Target sequence: MDAPACIQTLIKTDPQPIEVWRYKFDGQMVYYVAADCCDQFNSVYDSNCNLICHPSGGIAGGGDGQCPEFHNTATDGVLIWKKK

Starting nanobody: QVQLQESGGGLVQAGGSLRLSCAASGSFSSILYAGWYRQAPGKQRELVAVIGNTRTKYADSVKGRFTISRDNAKNTVYLQMDSLRPEDTAVYYCNAEIRGNGLRSYWGQGTQVTVSS

The predicted pose of the binder on its target:
């Protein structure tokens, strides 16, 4: 998987993630980690594994409000991991 | 381009039922998540129900009365609304995260549900 080591560790130790997508966002490569549903925020990390935001999931459907237009402004989205 | 189109709204008496549909069309692979949100005049949009692959979540105010479901072959998401109350009156919006060229979020235009006493 073409992703930072901490993302690889996350998907091995946390049962919630089902997909990881790589995007170009705000001039950098970022990693969107999606859960199966609803109970967890979905998270975007930079290439150094710093949390950027939760663009989706949660109560209001817009995540945590830190990147409300992420899915509509991020580009070059590629699925890089899917839970079997 | 992906479009979400809601249907099934309308005027109904308290205690009645409605079934909302949200059909996804355009060029895409599949739906990851979908949900229904509602907004009454002068209020913020609030979650009603969401569905992932198999799991669902409902707002406490609609549990036991509303059921979300999806038909992946038709790329359509449904909201069955039973035991409707006047406080359920709102514009209902479909939202979906859709796999295609990337994973992207889309919203429908909304459908009005009006519950009279």
């Amino acid at each position: 998987m073409d992703a930072p080591a901490c993302i690889q560790t996350l998907i091995k130790t946390d049962p919630q993630p089902i997909e990881v997508w790589r995007y170009k966002f705000d001039g950098q490569m970022v990693y969107y980690v999606a859960a199966d549903c609803c109970d967890q925020f979905n998270s975007v990390y930079d290439s150094n594994c710093n949390l950027i935001c939760h663009p989706s999931g949660g109560i209001a459907g817009g995540g945590d409000g830190q990147c409300p237009e992420f899915h509509n402004t991020a580009t070059d989205g590629v699925l890089i991991w899917k839970k079997k | 381009q992906v479009q979400l189109q809601e249907s099934g709204g309308g005027l109904v008496q308290a205690g009645g039922s409605l079934r909302l549909s949200c059909a996804a069309s355009g060029s895409f692979s599949s739906i990851l998540y979908a949900g229904w949100y509602r907004q009454a005049p002068g209020k913020q949009r609030e979650l009603v129900a969401v569905i992932g692959n198999t799991r669902t979540k409902y707002a406490d105010s609609v549990k036991g009365r509303f059921t979300i479901s999806r038909d992946n072959a038709k790329n359509t998401v449904y909201l069955q609304m039973d035991s409707l109350r006047p406080e359920d009156t709102a514009v209902y919006y479909c939202n979906a995260e859709i796999r295609g060229n990337g994973l992207r979020s889309y919203w429908g235009q909304g459908t009005q549900v009006t519950v009279s006493s």

The target was a DUF6970 domain-containing protein from Cytophagales. Its site combined a strand surface (Ile18, Glu19, Trp21, Tyr23, Tyr32), an acidic loop (Asp36, Cys37, Cys38, Asp39), a glycine-rich loop from Ser56 to Gly62, and the helical His71. The nanobody began with CDR1 and CDR2 at the acidic loop, framework Tyr37 on the glycine-rich loop, and CDR3 across the strands and His71.

Numbering is sequential along each chain, not by an antibody scheme, and every changed residue belongs to the binder. All structures and effects on binding were computed, not measured.

## Trial 1

Thr56, which grazed target Cys38 from CDR2, was changed to Ile. Predicted binding was greatly reduced, and the binder could not be placed reliably. So faint an original contact did not explain the loss.

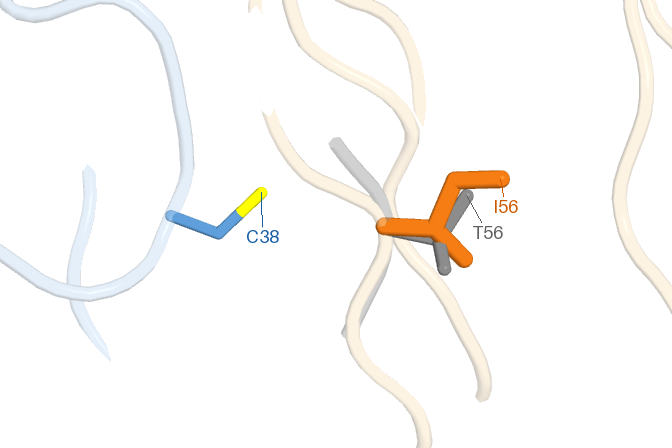
Thr56 to Ile near target Cys38, laid onto the earlier pose, with the old side chain gray, the new one orange and target residues blue. Throughout, dashed lines are the polar contacts of just the one model drawn; some don't hold up in repeat predictions, and the text doesn't count them.

## Trial 2

Two CDR3 changes came together: Arg99 to Thr and Arg104 to Pro. Arg99 had formed a salt bridge with target Glu19 and rested on Trp21, near the like-charged Lys82; Arg104 had lain against target His71, hydrogen-bonding to its backbone. The calculation strongly disfavored the pair and gave no dependable pose. Losing the charge pairing or constraining the loop with proline could each have been responsible.

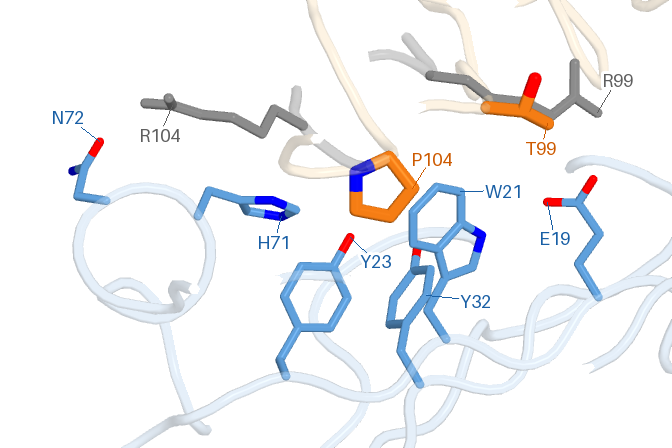
Arg104 to Pro and Arg99 to Thr, with target Glu19, Trp21 and His71.

## Trial 3

The changes were Lys57 to Asn and Gly102 to Pro. Lys57 had leaned on target Cys38, while Gly102 brushed target Trp21, Tyr23 and Gly77. Together they were expected to hurt badly, and the binding mode became uncertain. Possible causes were less positive charge beside the acidic loop and less backbone freedom in CDR3.

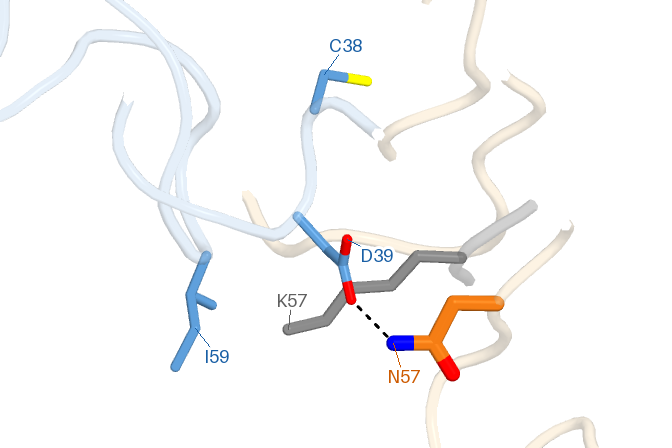
Lys57 to Asn beside target Cys38, Asp39 and Ile59.

## Trial 4

Asn53 to Arg was paired with Thr56 to Ile. The backbone of Asn53 had hydrogen-bonded to target Asp36, and Thr56 had grazed target Cys38. Predicted binding improved, and this became the working design.

Arg53 kept the backbone bond, while Ile56 had no stable contact. Binder Arg104 gained a hydrogen bond to target Asn72, and binder Glu97 lost one to target Ser56. Comparison with trial 1 pointed to Arg53, perhaps because its charge suited the acidic loop, although it formed no salt bridge.

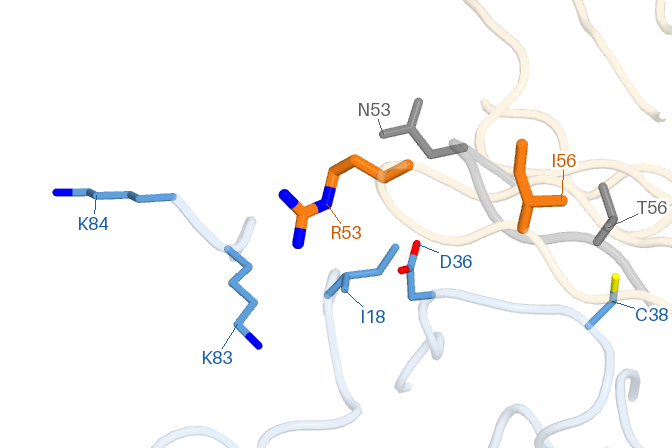
Asn53 to Arg and Thr56 to Ile, with target Asp36 and Cys38.

## Trial 5

This trial combined Leu32 to Lys, Arg99 to Tyr, Gly100 to Leu and Leu103 to Gly. Leu32 had covered target Ile18 and Glu19, Arg99 had paired with target Glu19, and Gly100 had skimmed target Trp21. Leu103 had sat on target Trp21 and Tyr32, its backbone bonded to Tyr23. Predicted binding fell sharply, with no credible complex. The set probably stripped both hydrophobic cover and charge pairing from the strand surface.

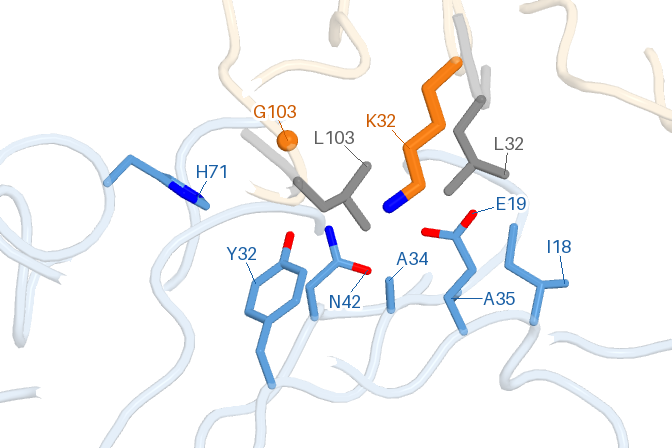
Leu103 to Gly and Leu32 to Lys, with target Ile18, Glu19 and Tyr32.

## Trial 6

In CDR1, Tyr33 was changed to Phe. It had pressed against target Asp36, Cys37 and Cys38 and hydrogen-bonded to Asn42. The calculation disfavored the change.

Phe33 contacted target Ile18, Ala35, Asp36 and Cys37, but lacked the hydroxyl to bond with Asn42. Binder Thr54 also lost a hydrogen bond to target Asp36. Keeping the ring's bulk without its polar bond was apparently a poor trade.

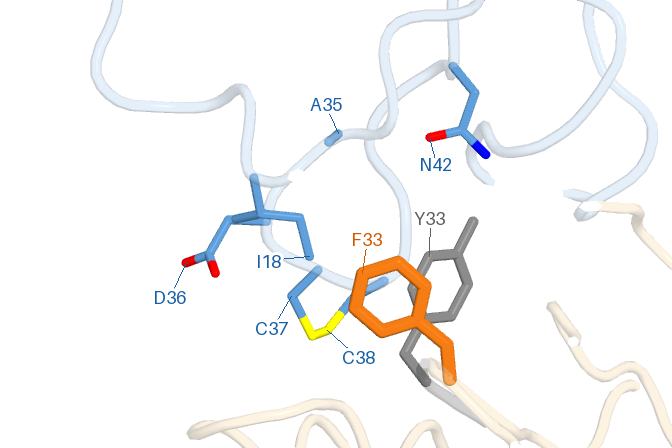
Tyr33 to Phe among target Asp36, Cys37, Cys38 and Asn42.

## Trial 7

Leu32 to Phe, Tyr33 to Arg, Glu97 to Trp and Leu103 to Met were made together. The leucines had covered the target's strands, Tyr33 had met its acidic loop, and Glu97 had hydrogen-bonded to target Tyr32 and Asn42. The set was strongly disfavored by the calculation, which settled on no clear pose. Crowding and the loss of Glu97's bonds were plausible causes.

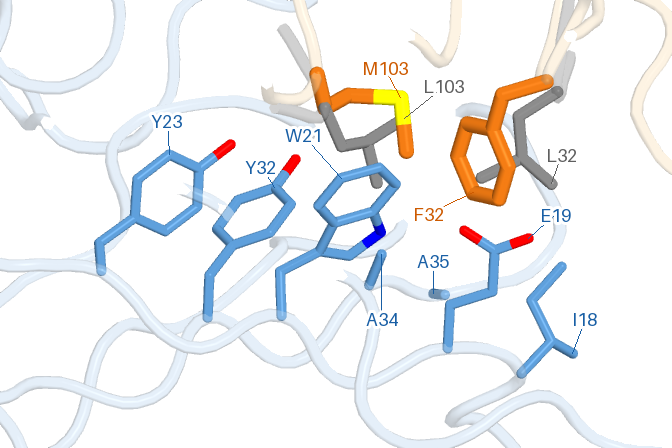
Leu103 to Met and Leu32 to Phe, with target Ile18, Glu19, Trp21 and Tyr32.

## Trial 8

The changes were Tyr33 to Leu, Arg53 to Gln, Arg55 to Val and Arg104 to Thr. Tyr33 and Arg53 had bonded to target Asn42 and Asp36, respectively; Arg55 had lightly touched the acidic loop, and Arg104 had engaged target His71 and Asn72. Predicted binding was much reduced, and the placement was unreliable. Removing so much positive charge may have mattered against this acidic site.

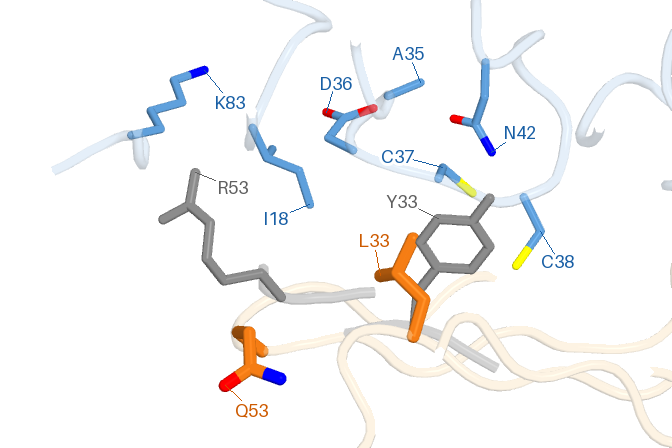
Tyr33 to Leu and Arg53 to Gln, with target Asp36, Cys37, Cys38 and Asn42.

## Trial 9

Gly100 to Leu accompanied Leu103 to Trp. Gly100 had only skimmed target Trp21, whereas Leu103 had nestled against target Trp21 and Tyr32. The pair was expected to hurt severely, and no convincing complex emerged. Either larger side chain might have kept CDR3 from seating on the aromatic patch.

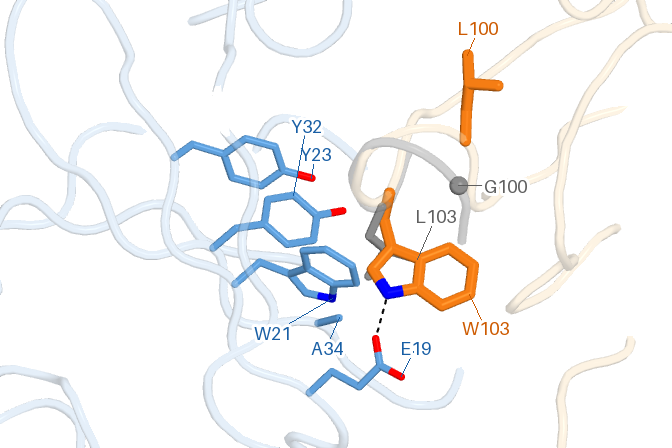
Leu103 to Trp and Gly100 to Leu, with target Trp21, Tyr23 and Tyr32.

## Trial 10

Asn101, in marginal contact with target Gly77, was changed to Asp. Predicted binding was essentially unchanged, and the working design kept Asn. Asp101 found no lasting partner, suggesting that this CDR3 position lay at the rim of the interface.

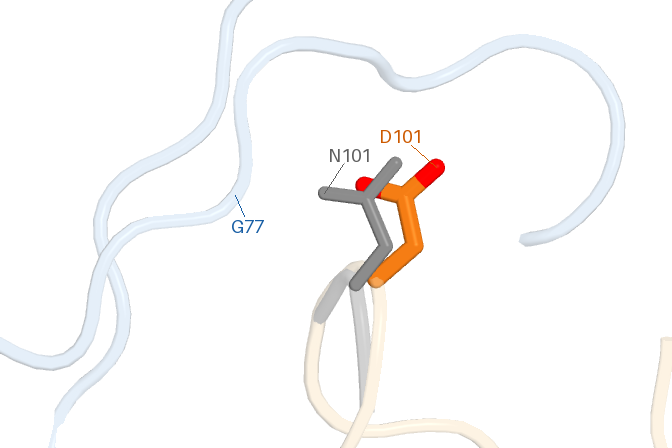
Asn101 to Asp near target Gly77.

## Trial 11

Gly35 to Tyr was combined with Arg55 to His. Gly35 had no regular target contact, and Arg55 had brushed target Gln16, Asp36, Cys37 and Gln40. Predicted binding dropped steeply, leaving the pose in doubt. Tyrosine may not have fitted where glycine sat, and histidine would have offered the acidic loop little charge.

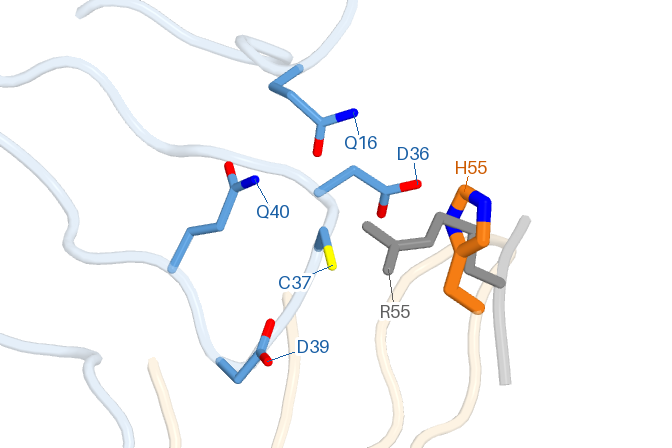
Arg55 to His near target Gln16, Asp36, Asp39 and Gln40.

## Trial 12

This variant carried Tyr33 to Phe, Arg53 to Lys, Leu103 to Pro and Ser105 to Thr. Tyr33 and Arg53 had met the target's acidic loop, Leu103 its aromatic patch, and Ser105, faintly, its Ser56 and His71. The calculation weighed heavily against the set and could not position the binder with confidence. Phe33 had already been disfavored alone, and proline may have added to the cost by reshaping CDR3.

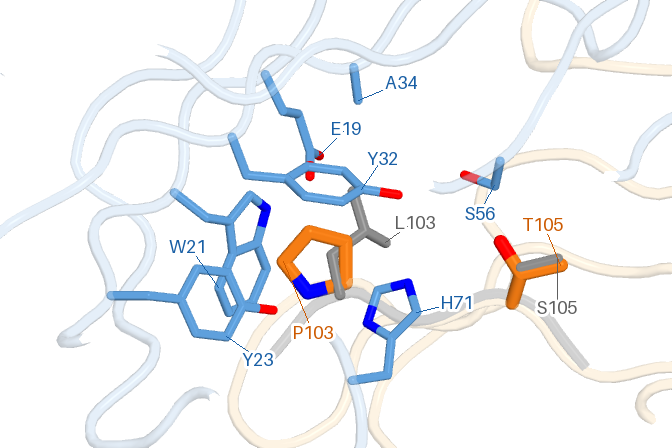
Leu103 to Pro and Ser105 to Thr, laid onto the earlier pose, with target Trp21, Tyr32, Ser56 and His71.

## Trial 13

Asn95 to Phe came with Arg104 to Asn. Asn95 had made no consistent target contact; Arg104 had lain on target His71 and bonded to Asn72. Predicted binding was reduced.

Phe95 reached target Cys38, Asn104 hydrogen-bonded to target His71, and binder Arg55 gained a salt bridge to target Asp36. These gains may not have repaid the loss of arginine's reach, though neither change was tested alone.

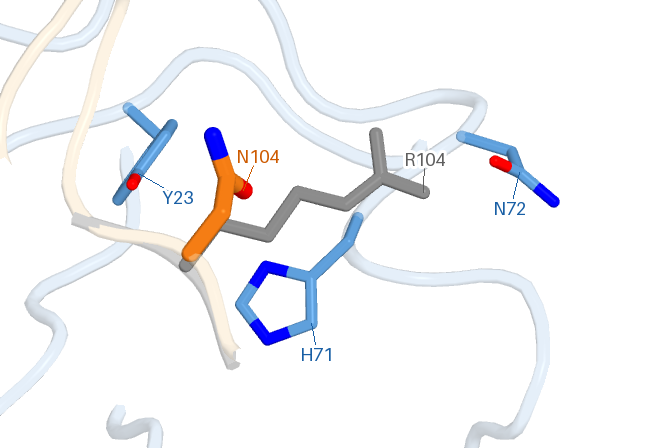
Arg104 to Asn beside target His71 and Asn72.

## Trial 14

The changes were Arg55 to Lys and Leu103 to His. Arg55 had sat loosely by the target's acidic loop, and Leu103 on target Trp21 and Tyr32. A large loss of binding was predicted, with no trustworthy pose. Since lysine preserved the charge, suspicion fell more on placing polar histidine against the aromatic patch, but this was unproven.

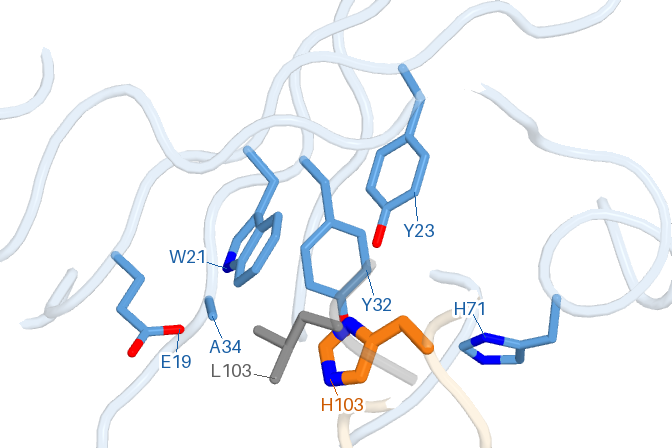
Leu103 to His, with target Trp21, Tyr23 and Tyr32.

## Trial 15

Phe28 to Val, Leu32 to Ile, Thr54 to Ser and Ser105 to Asn were made together. Phe28 had no steady partner, Leu32 had covered target Ile18 and Glu19, Thr54 had bonded to target Asp36, and Ser105 had grazed target Ser56 and His71. The calculation favored the set, and it became the working design.

Asn105 fitted against target Ser56 and His71, with a backbone hydrogen bond to the latter. Ile32 only brushed target Ile18, while Val28 and Ser54 held no persistent contact. Binder Arg55 gained a salt bridge to target Asp39, and binder Arg104 a bond to the backbone of target Ala74, though binder Glu97 lost its bond to target Asn42. Closer contact around His71 may have helped, but no single change could be credited.

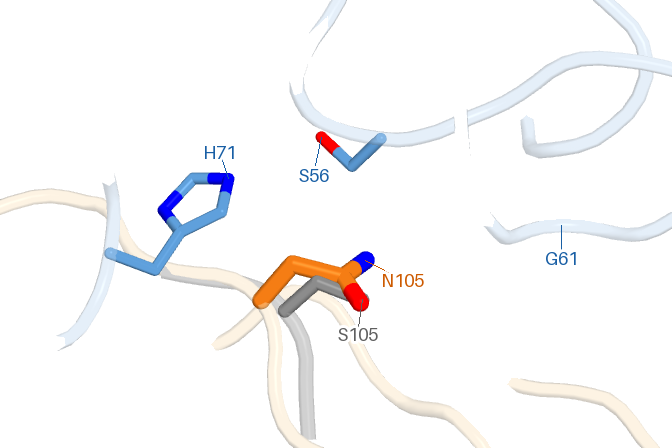
Ser105 to Asn between target Ser56 and His71.

## Trial 16

Tyr33 was changed to Gly. Its ring had rested on target Cys37 and Cys38, and its hydroxyl had bonded to target Asn42. Predicted binding improved greatly, and the change was carried forward.

Gly33 made only light contact with the cysteines, but binder Tyr37 and Arg55 gained hydrogen bonds to the backbones of target Cys38 and Cys37, respectively. Removing the ring probably let the acidic loop settle against the binder. This also fitted trial 6, where Phe gave up the hydrogen bond without freeing the space.

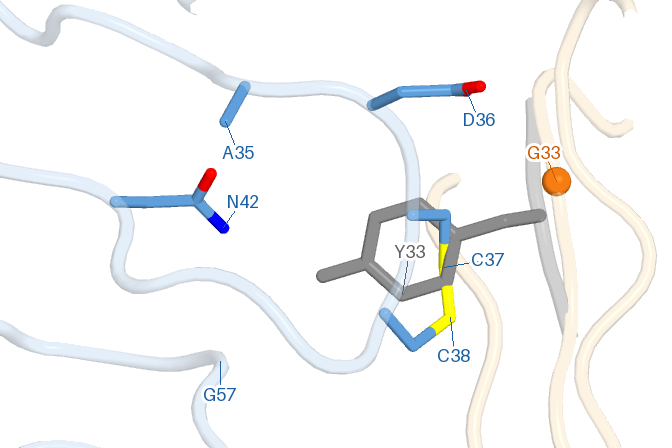
Tyr33 to Gly beside target Cys37, Cys38 and Asn42.

## Trial 17

This trial combined Ile32 to Leu, Gly33 to Thr, Arg53 to Ser and Asn105 to Ser. Ile32 had no stable contact, Gly33 had skimmed the target cysteines, Arg53 had bonded through its backbone to target Asp36, and Asn105 had engaged target Ser56 and His71. The set was expected to hurt considerably.

Leu32 regained target Ile18 and Glu19, Thr33 met target Asp36 and Cys37, and Ser53 added a bond to Asp36. Ser105 kept only its packing on target His71. Binder Arg55 lost its salt bridge to target Asp36 and its bond to the Cys37 backbone, perhaps because the acidic loop was crowded again.

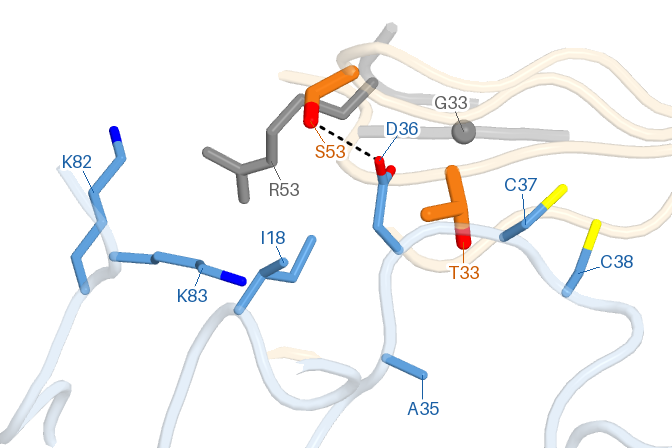
Arg53 to Ser and Gly33 to Thr, with target Asp36, Cys37 and Cys38.

## Trial 18

The changes were Arg53 to Ser, Gly102 to Ile, Leu103 to Pro and Asn105 to Ala. Arg53 had bonded to target Asp36, and Gly102 had brushed target Trp21 and Tyr23. Leu103 had covered target Glu19, Trp21 and Tyr32, and Asn105 target Ser56 and His71. Predicted binding was far lower.

Pro103 shifted onto target Tyr23, Phe70, His71 and Ala74, while Ile102 and Ala105 made only glancing contacts. Ser53 again added a bond to target Asp36, and binder Arg55 again lost its salt bridge there. Leaving Trp21 and Tyr32 uncovered was a likely part of the cost.

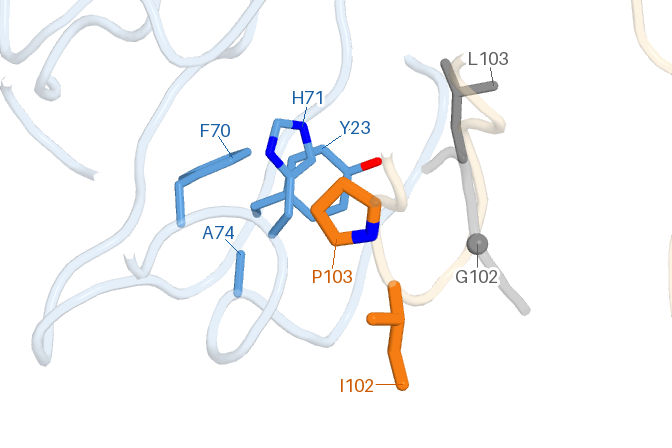
Leu103 to Pro and Gly102 to Ile, with the old binder laid onto the new pose, beside target Tyr23, Phe70, His71 and Ala74.

## Trial 19

In CDR2, Val50, which rested on target Cys38, was changed to Ile. The calculation showed no clear preference, so Val stayed. Ile50 leaned on target Asp39 instead, apparently exchanging one contact for another of similar worth.

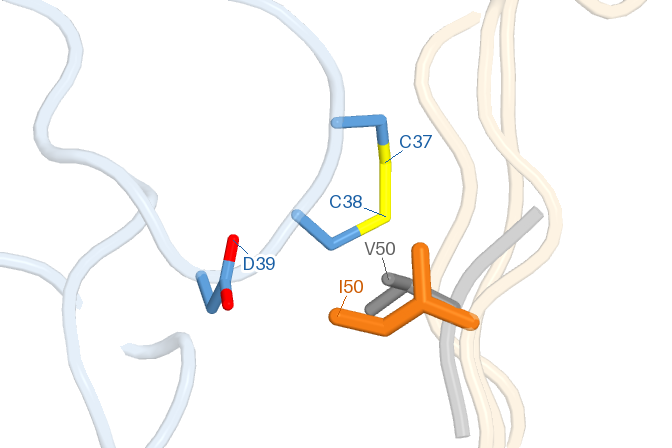
Val50 to Ile beside target Cys37, Cys38 and Asp39.

## What the predictions favored

The best design was that of trial 16: QVQLQESGGGLVQAGGSLRLSCAASGSVSSIIGAGWYRQAPGKQRELVAVIGRSRIKYADSVKGRFTISRDNAKNTVYLQMDSLRPEDTAVYYCNAEIRGNGLRNYWGQGTQVTVSS

It carried Phe28 to Val, Leu32 to Ile, Tyr33 to Gly, Asn53 to Arg, Thr54 to Ser, Thr56 to Ile and Ser105 to Asn. Its modelled interface was confident, and its predicted binding far exceeded that of the start.

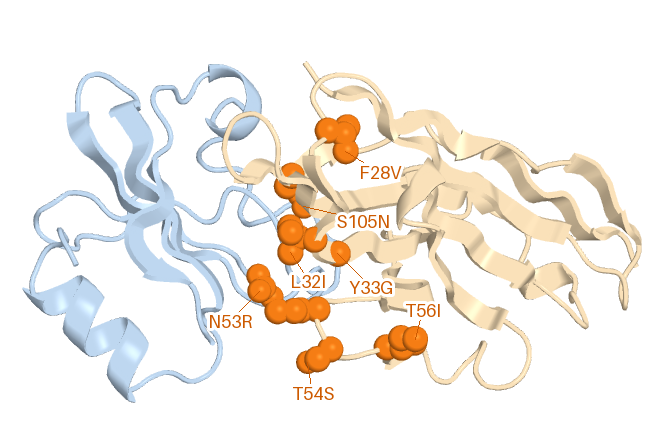
The final complex, with the target pale blue, the binder pale orange and side chains that differ from the start as orange spheres.

At the target's acidic loop, the predictions favored room and positive charge. Binder Gly33 left space for target Cys37 and Cys38, while Val or Ile served at binder position 50. Binder Arg55 paired with target Asp36 and Asp39, and binder Lys57 with Asp39, with Arg53 alongside. The framework held the backbone of the target's glycine-rich loop through Tyr37, Arg45 and Leu47, with Trp107 packed against it.

In CDR3, the favored arrangement put hydrophobic Leu103 on target Trp21 and Tyr32, positive Arg99 by target Glu19, and Glu97 in a hydrogen bond with target Tyr32. The polar Arg104 and Asn105 engaged target His71.

The predictions argued against a ring at binder position 33. They also disfavored every variant that replaced Leu103, put proline in CDR3, enlarged Gly35, Gly100 or Gly102, or removed an interface arginine. Those changes always came with others, so their individual costs remained uncertain.